# Design review: a minibinder against flavin reductase

The target is flavin reductase from Actinomycetes, possibly a single domain of it.

Target sequence: MDRFVDQLRVRSEPRPLREPTERERLRTAFSRFPTGVCVVAFEAEGGPRGITVNSFTSVSFDPPLLLVSIQRSASSHDLLLDRPFSVNVLGSSQEDVAWHFAGRPNASPVWIEGAETPRLAGVLAWFECTPWAHYDGGDHTLVLGEIQSFSSRRGDPLGFNGSRFTEISETVLGREHLI

Starting binder: HLTSQEILDIALQEFENAKEALKNSPLSDEEKEELRKELWEIFEAAMKLLGELGDEDARYIVRMEYFEVMQMFN

The predicted pose of the binder on its target:
Amino acid sequence: MDRFVDQLRVRSEPRPLREPTERERLRTAFSRFPTGVCVVAFEAEGGPRGITVNSFTSVSFDPPLLLVSIQRSASSHDLLLDRPFSVNVLGSSQEDVAWHFAGRPNASPVWIEGAETPRLAGVLAWFECTPWAHYDGGDHTLVLGEIQSFSSRRGDPLGFNGSRFTEISETVLGREHLI
Amino acid sequence: HLTSQEILDIALQEFENAKEALKNSPLSDEEKEELRKELWEIFEAAMKLLGELGDEDARYIVRMEYFEVMQMFN
């Protein structure tokens, strides 16, 4: 009986697909929340540098604070923490800039020399910040900047929704693209 | 014909191998640039294949894991 049962188990076991990891499931869950796209920029030895993030949060009006979340393993992480930086909100035409600062350095971004920080040309908004505080965020550091100067313009933001950069559009009466 | 799970396994393993290389050994600038190019090629291939399969959740996973490893160069 035992030998016969063992043969059936070996012969007839289906090949299961692997289960998604907890990390994979969490990434899928995070993907349900669309974001804007920013570049965090700062002056380093050798010139301006930038890092594309989607972790921008407005925090406070008094004092005027914003937050970005920066990966601890990023090579710029320690350089960024103790120096002025800008946050540059990308417009829908700036997908190439987003890729450039995310690891596809094939754009020619146009730098503007700000009062304290480099900034990117053509953005929807920029914020020049001084470091306010930073906090442990696990594998990230939560970086608060005190906003020293800022500007904005009208335009369509670059969005990040699911697997793609996209234009975030307003709902248009009679022209809904949600279906 | 690769499944979405097989594409994920291949790409994510290569991204993990790259993270380990960047953490455990000083690489020359030339070695880093070669690794950056290889990672881009893997990313592009995975994104194309997953797009053909229509698996947008897997594409998101690959993209975010790619961004994570690429920040180690920035």

All structures here, and all verdicts on whether a mutation helps, harms or leaves binding alone, come from computation rather than measurement.

## Helix 3 and the target's arginines

Trial 1 makes E56R and I61L in helix 3 of the starting design, the first parent. Binder E56 forms a salt bridge with target R164 and a hydrogen bond with S163, while I61 rests against target E24. The predicted effect is negative, and the parent stays. L61 touches target E24 and R27, but R56 only grazes N161 and S163. The positive charge near R164 or the reshaped side chain at 61 could be responsible.

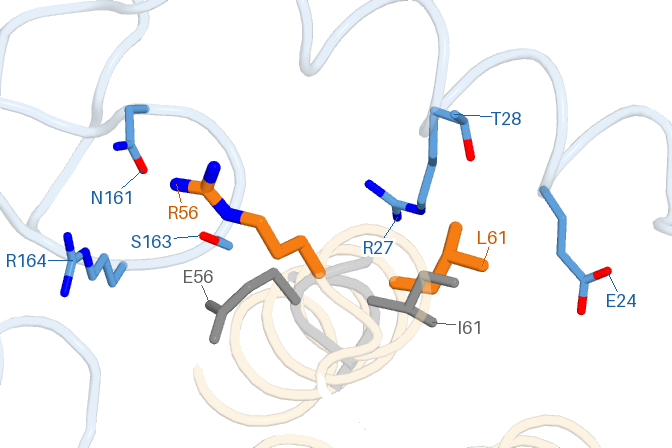
E56R and I61L, with old side chains in gray, new ones in orange, and target residues including E24, R27, S163 and R164 in blue. Each close-up shows one of several predicted models, with close polar atoms joined by dashes; the discussion ignores those that don't recur across predictions.

Trial 2 introduces E65S, replacing a glutamate that lies against target R23 and R27 and forms salt bridges with both. The predicted effect is strongly negative. Serine hardly reaches R27, and is probably too short, as well as lacking the charge, to hold these arginines.

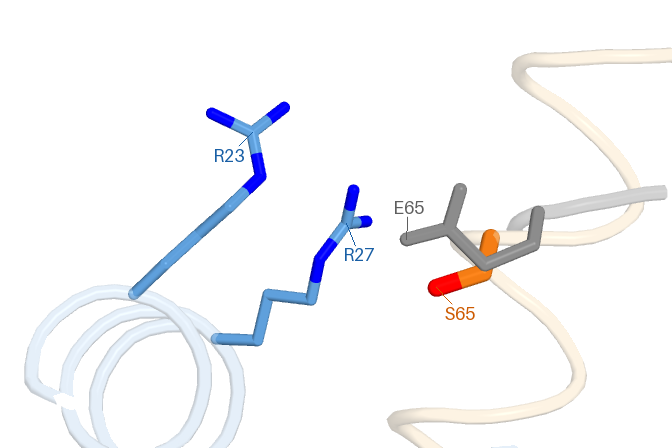
E65S beside target R23 and R27.

Trial 3 combines E44V, at a helix 2 site without a stable target contact, with E65R, at the partner of target R23 and R27. The pair has a strongly negative predicted effect. The binder cannot be placed reliably, so there are no new contacts to read. Repulsion between R65 and the arginines is plausible, though V44 may contribute.

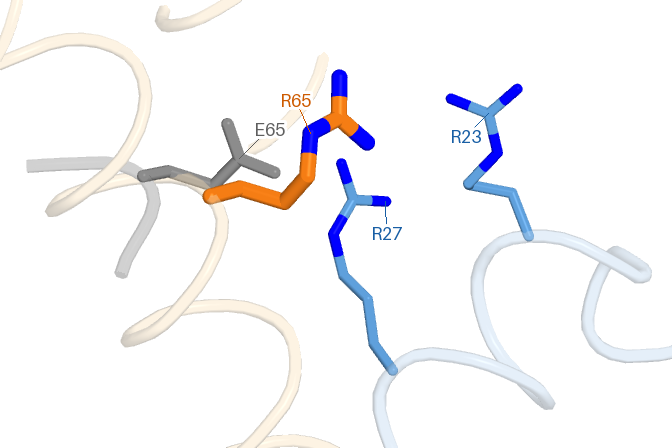
E65R with target R23 and R27.

In trial 4, E65V and E68R replace both glutamates that pair with target R23 and R27; E68 also contacts target Q71. The prediction is strongly negative. V65 leans on R27, while R68 keeps contact with target Q71 and finds a salt bridge to D139, but sits near the positive R27. The new ion pair seems a poor exchange for those lost.

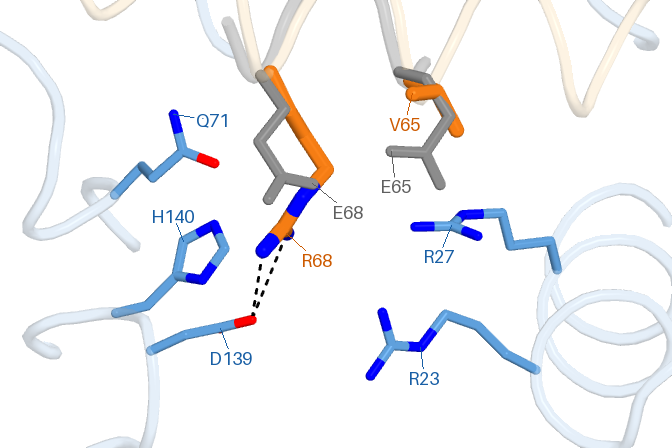
E65V and E68R among target R23, R27, Q71 and D139.

## Helix 1 and the length of helix 3

Trial 5 makes L12V in helix 1, where the leucine only brushes target E24. The predicted effect is about neutral, and the parent keeps L12. Valine has no lasting target contact, suggesting that this side chain adds little directly to the interface.

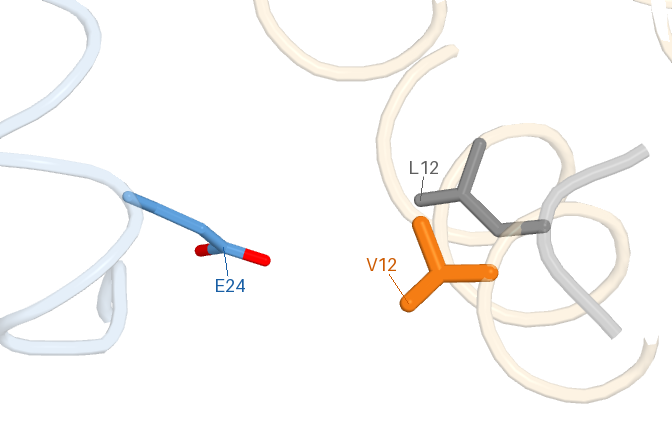
L12V near target E24.

Trial 6 tests D57S. The aspartate sits against target T28 and forms a salt bridge with R32. Here the predicted effect is negative and large. S57 makes no consistent contact with the target, so the aspartate's charge and fit probably anchor the early part of helix 3.

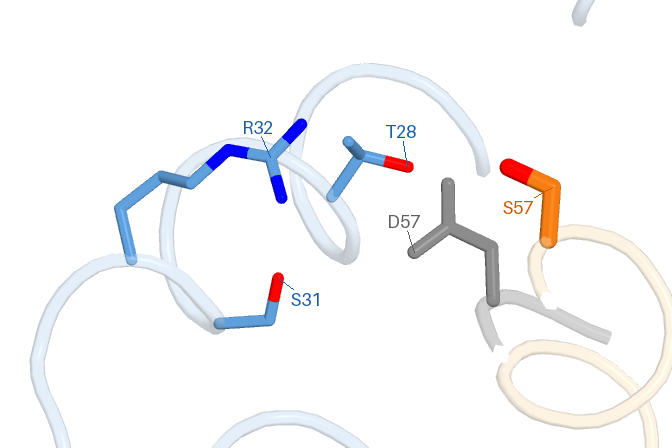
D57S with target T28, S31 and R32.

Trial 7 pairs D9E with E65F. Binder D9 forms a salt bridge with target R18, as E65 does with R23 and R27. Together they give a strongly negative prediction. E9 preserves its bridge, whereas F65 lies on target E24 and R27 with no charge to offer, and binder D57 loses T28 and R32. Disruption by the ring is a reasonable guess, but neither mutation is tested alone.

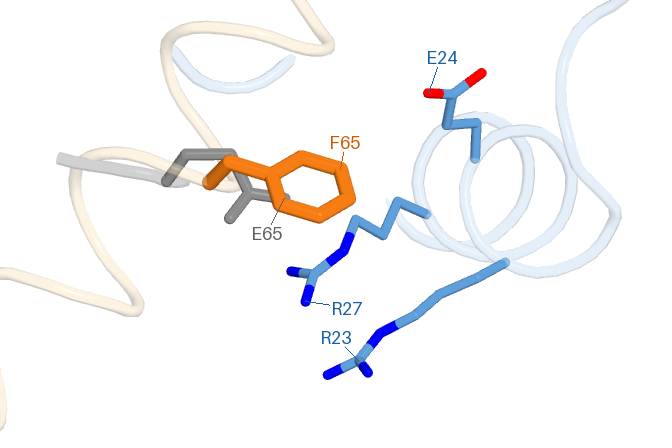
E65F alongside target R23, E24 and R27.

Trial 8 makes E65Q, again opposite target R23 and R27, and Q71Y. Binder Q71 nestles among target I51, Q71 and A74, and its backbone hydrogen-bonds to that of S75. The predicted effect is strongly negative. No dependable arrangement of the complex emerges, so lost charge at 65 and crowding at 71 are only conjectures.

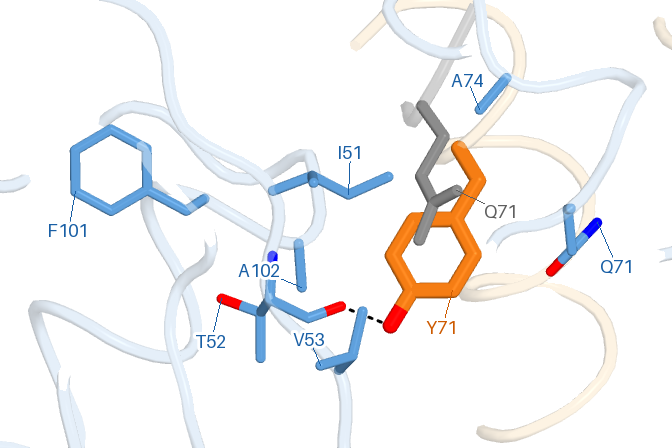
Binder Q71Y amid target residues including I51, Q71, A74 and F101.

Trial 9 applies E56M to the glutamate that bonds with target S163 and R164. Predicted binding is essentially unchanged, and the mutation is not kept. Methionine merely skims both residues, so this salt bridge appears dispensable. The loss in trial 1 therefore more likely reflects the added arginine, I61L or their combination.

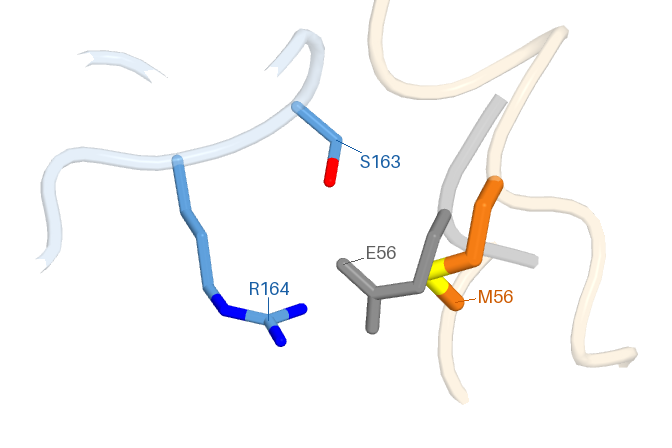
E56M next to target S163 and R164.

Trial 10 takes E65Q alone, putting an amide in place of the acid that pairs with target R23 and R27. The predicted effect is negative. Q65 retains only a faint contact with R27. Because glutamine is close to glutamate in size, the charge itself seems to matter. The loss is milder than in trial 8, suggesting that Q71Y adds harm there.

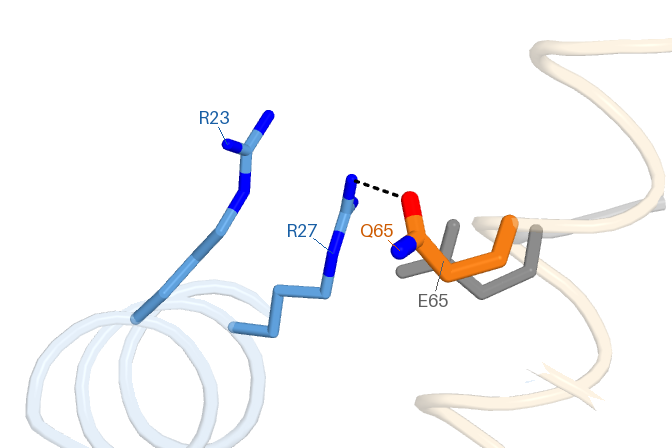
E65Q facing target R23 and R27.

## The binder's C-terminal end

Trial 11 joins K19L in helix 1 with F73Y at the end of helix 3. Binder K19 lies near the similarly charged target R23, and the backbone of F73 hydrogen-bonds to target S75. A strongly negative effect is predicted. The modelled placement is too uncertain to explain the loss or assign it to either mutation.

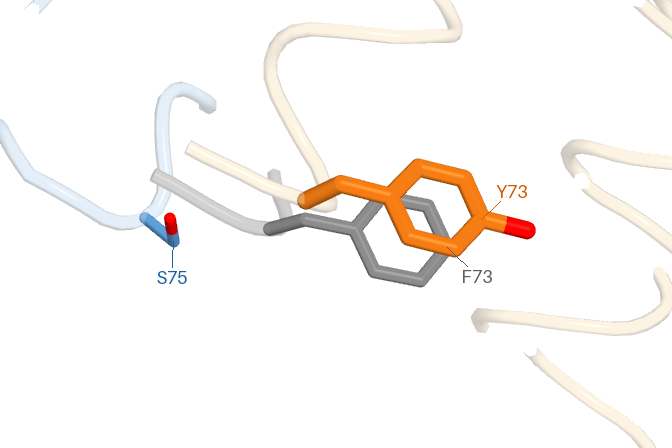
F73Y by target S75.

Trial 12 makes Q71N, shortening the binder glutamine that touches target I51, Q71 and A74. The predicted effect is positive, and this design becomes the parent. N71 keeps the A74 contact and the backbone bond to S75, and now hydrogen-bonds to target Q71. The shorter side chain may place its amide better in this partly polar site.

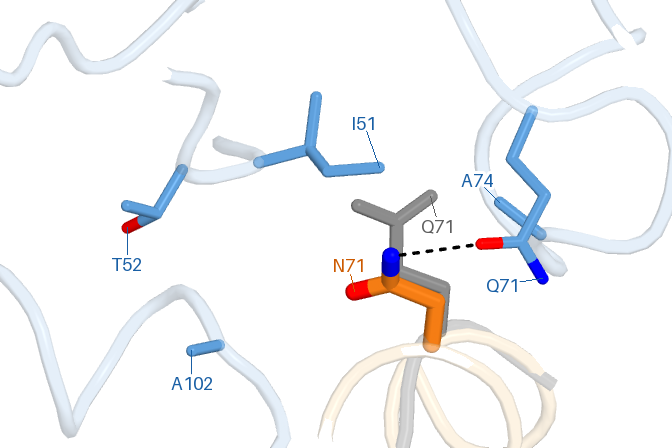
Binder Q71N with target I51, T52, Q71, A74 and A102.

## The surfaces around target E24 and F160

Trial 13 adds M64E to the parent carrying N71. The methionine lies against target R27 and F160. The predicted effect is strongly negative. E64 gains a salt bridge to R27 but loses contact with F160. This position probably needs a nonpolar side chain against the aromatic ring, and an ion pair may not repay the cost of partly burying a carboxylate.

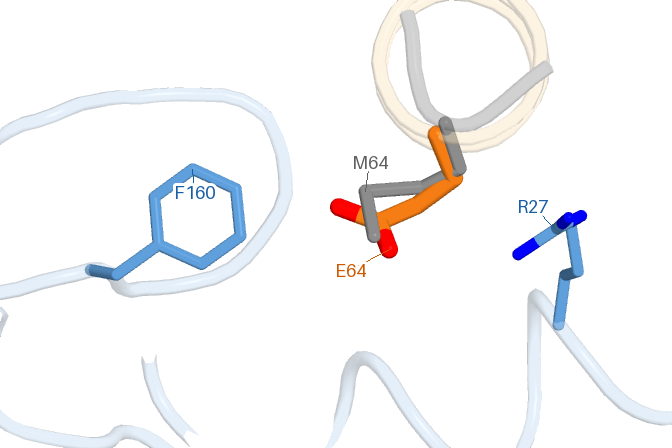
M64E with target R27 and F160.

Trial 14 makes L8F in binder helix 1, where the leucine lightly touches target R18 and E24. This brings a large negative predicted effect. F8 settles against E24, and the contacts do not explain the loss. The ring may be too bulky for the space around the helix.

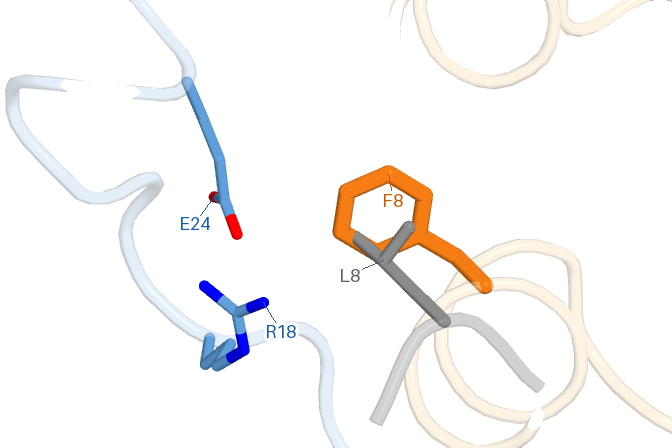
Binder L8F near target R18 and E24.

Trial 15 combines A21L and R63M. Binder A21 has no regular target contact, while R63 lies on target W99, F160 and S163 and hydrogen-bonds to the S163 backbone. The prediction is positive, and both mutations join N71 in the parent. M63 touches the same residues without the hydrogen bond, and L21 stays off the interface. Methionine plausibly suits this aromatic patch better than a charged group does, but leucine could also help by stabilizing the binder's fold.

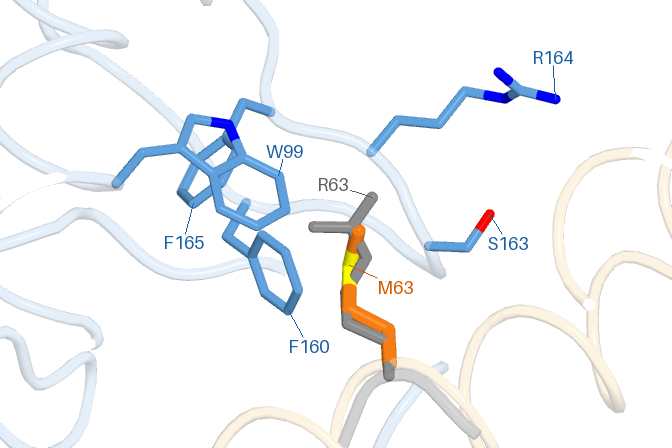
R63M among target W99, F160, S163, R164 and F165.

Trial 16 makes M63R and Y66F in that parent. M63 contacts target W99, F160 and S163, and Y66 just reaches target W99 and R104. The predicted effect is negative, so neither is kept. R63 regains its bond to the S163 backbone, and F66 rests on W99. The result fits a preference for methionine at 63, although removing the tyrosine hydroxyl may also carry a cost.

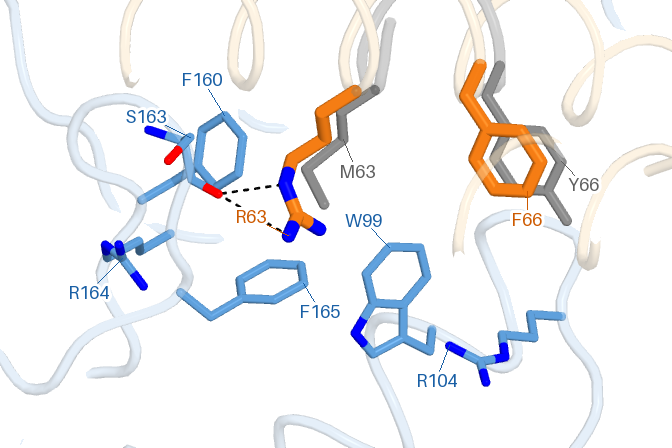
M63R and Y66F with target residues including W99, R104, F160 and S163.

## The interface as a whole

The best design comes from trial 15 and carries A21L, R63M and Q71N. Relative to the start, their combined predicted effect is strongly positive, and the interface is modelled with confidence.

Final binder: HLTSQEILDIALQEFENAKELLKNSPLSDEEKEELRKELWEIFEAAMKLLGELGDEDARYIVMMEYFEVMNMFN

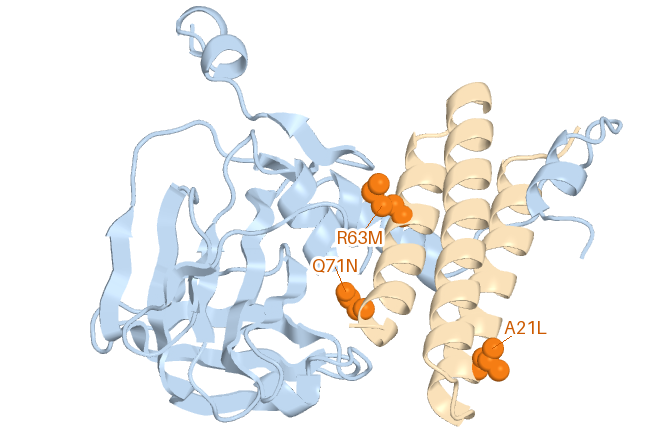
The final complex, with the target in pale blue, the binder in pale orange and side chains that differ from the start as orange spheres.

The predictions favor a binder whose helix 3 presents acids to the target's arginines: D57 to R32, and E65 and E68 to R23 and R27. Single mutations support D57 and E65, while the case for E68 rests on its contacts and a double mutation. Binder E56 is less demanding and tolerates methionine.

Beside these acids, the predictions favor nonpolar side chains on target W99 and F160, namely M64 against F160 and, less certainly, M63 against both. Binder Y60 and F67 also cover this patch but are never varied. At binder position 71, the preferred residue is a short amide that can hydrogen-bond to target Q71.

The changes to avoid, on these predictions, are removing the negative charge at binder position 57 or 65, putting an acid at 64, and introducing an aromatic ring at 8 or, probably, at 71.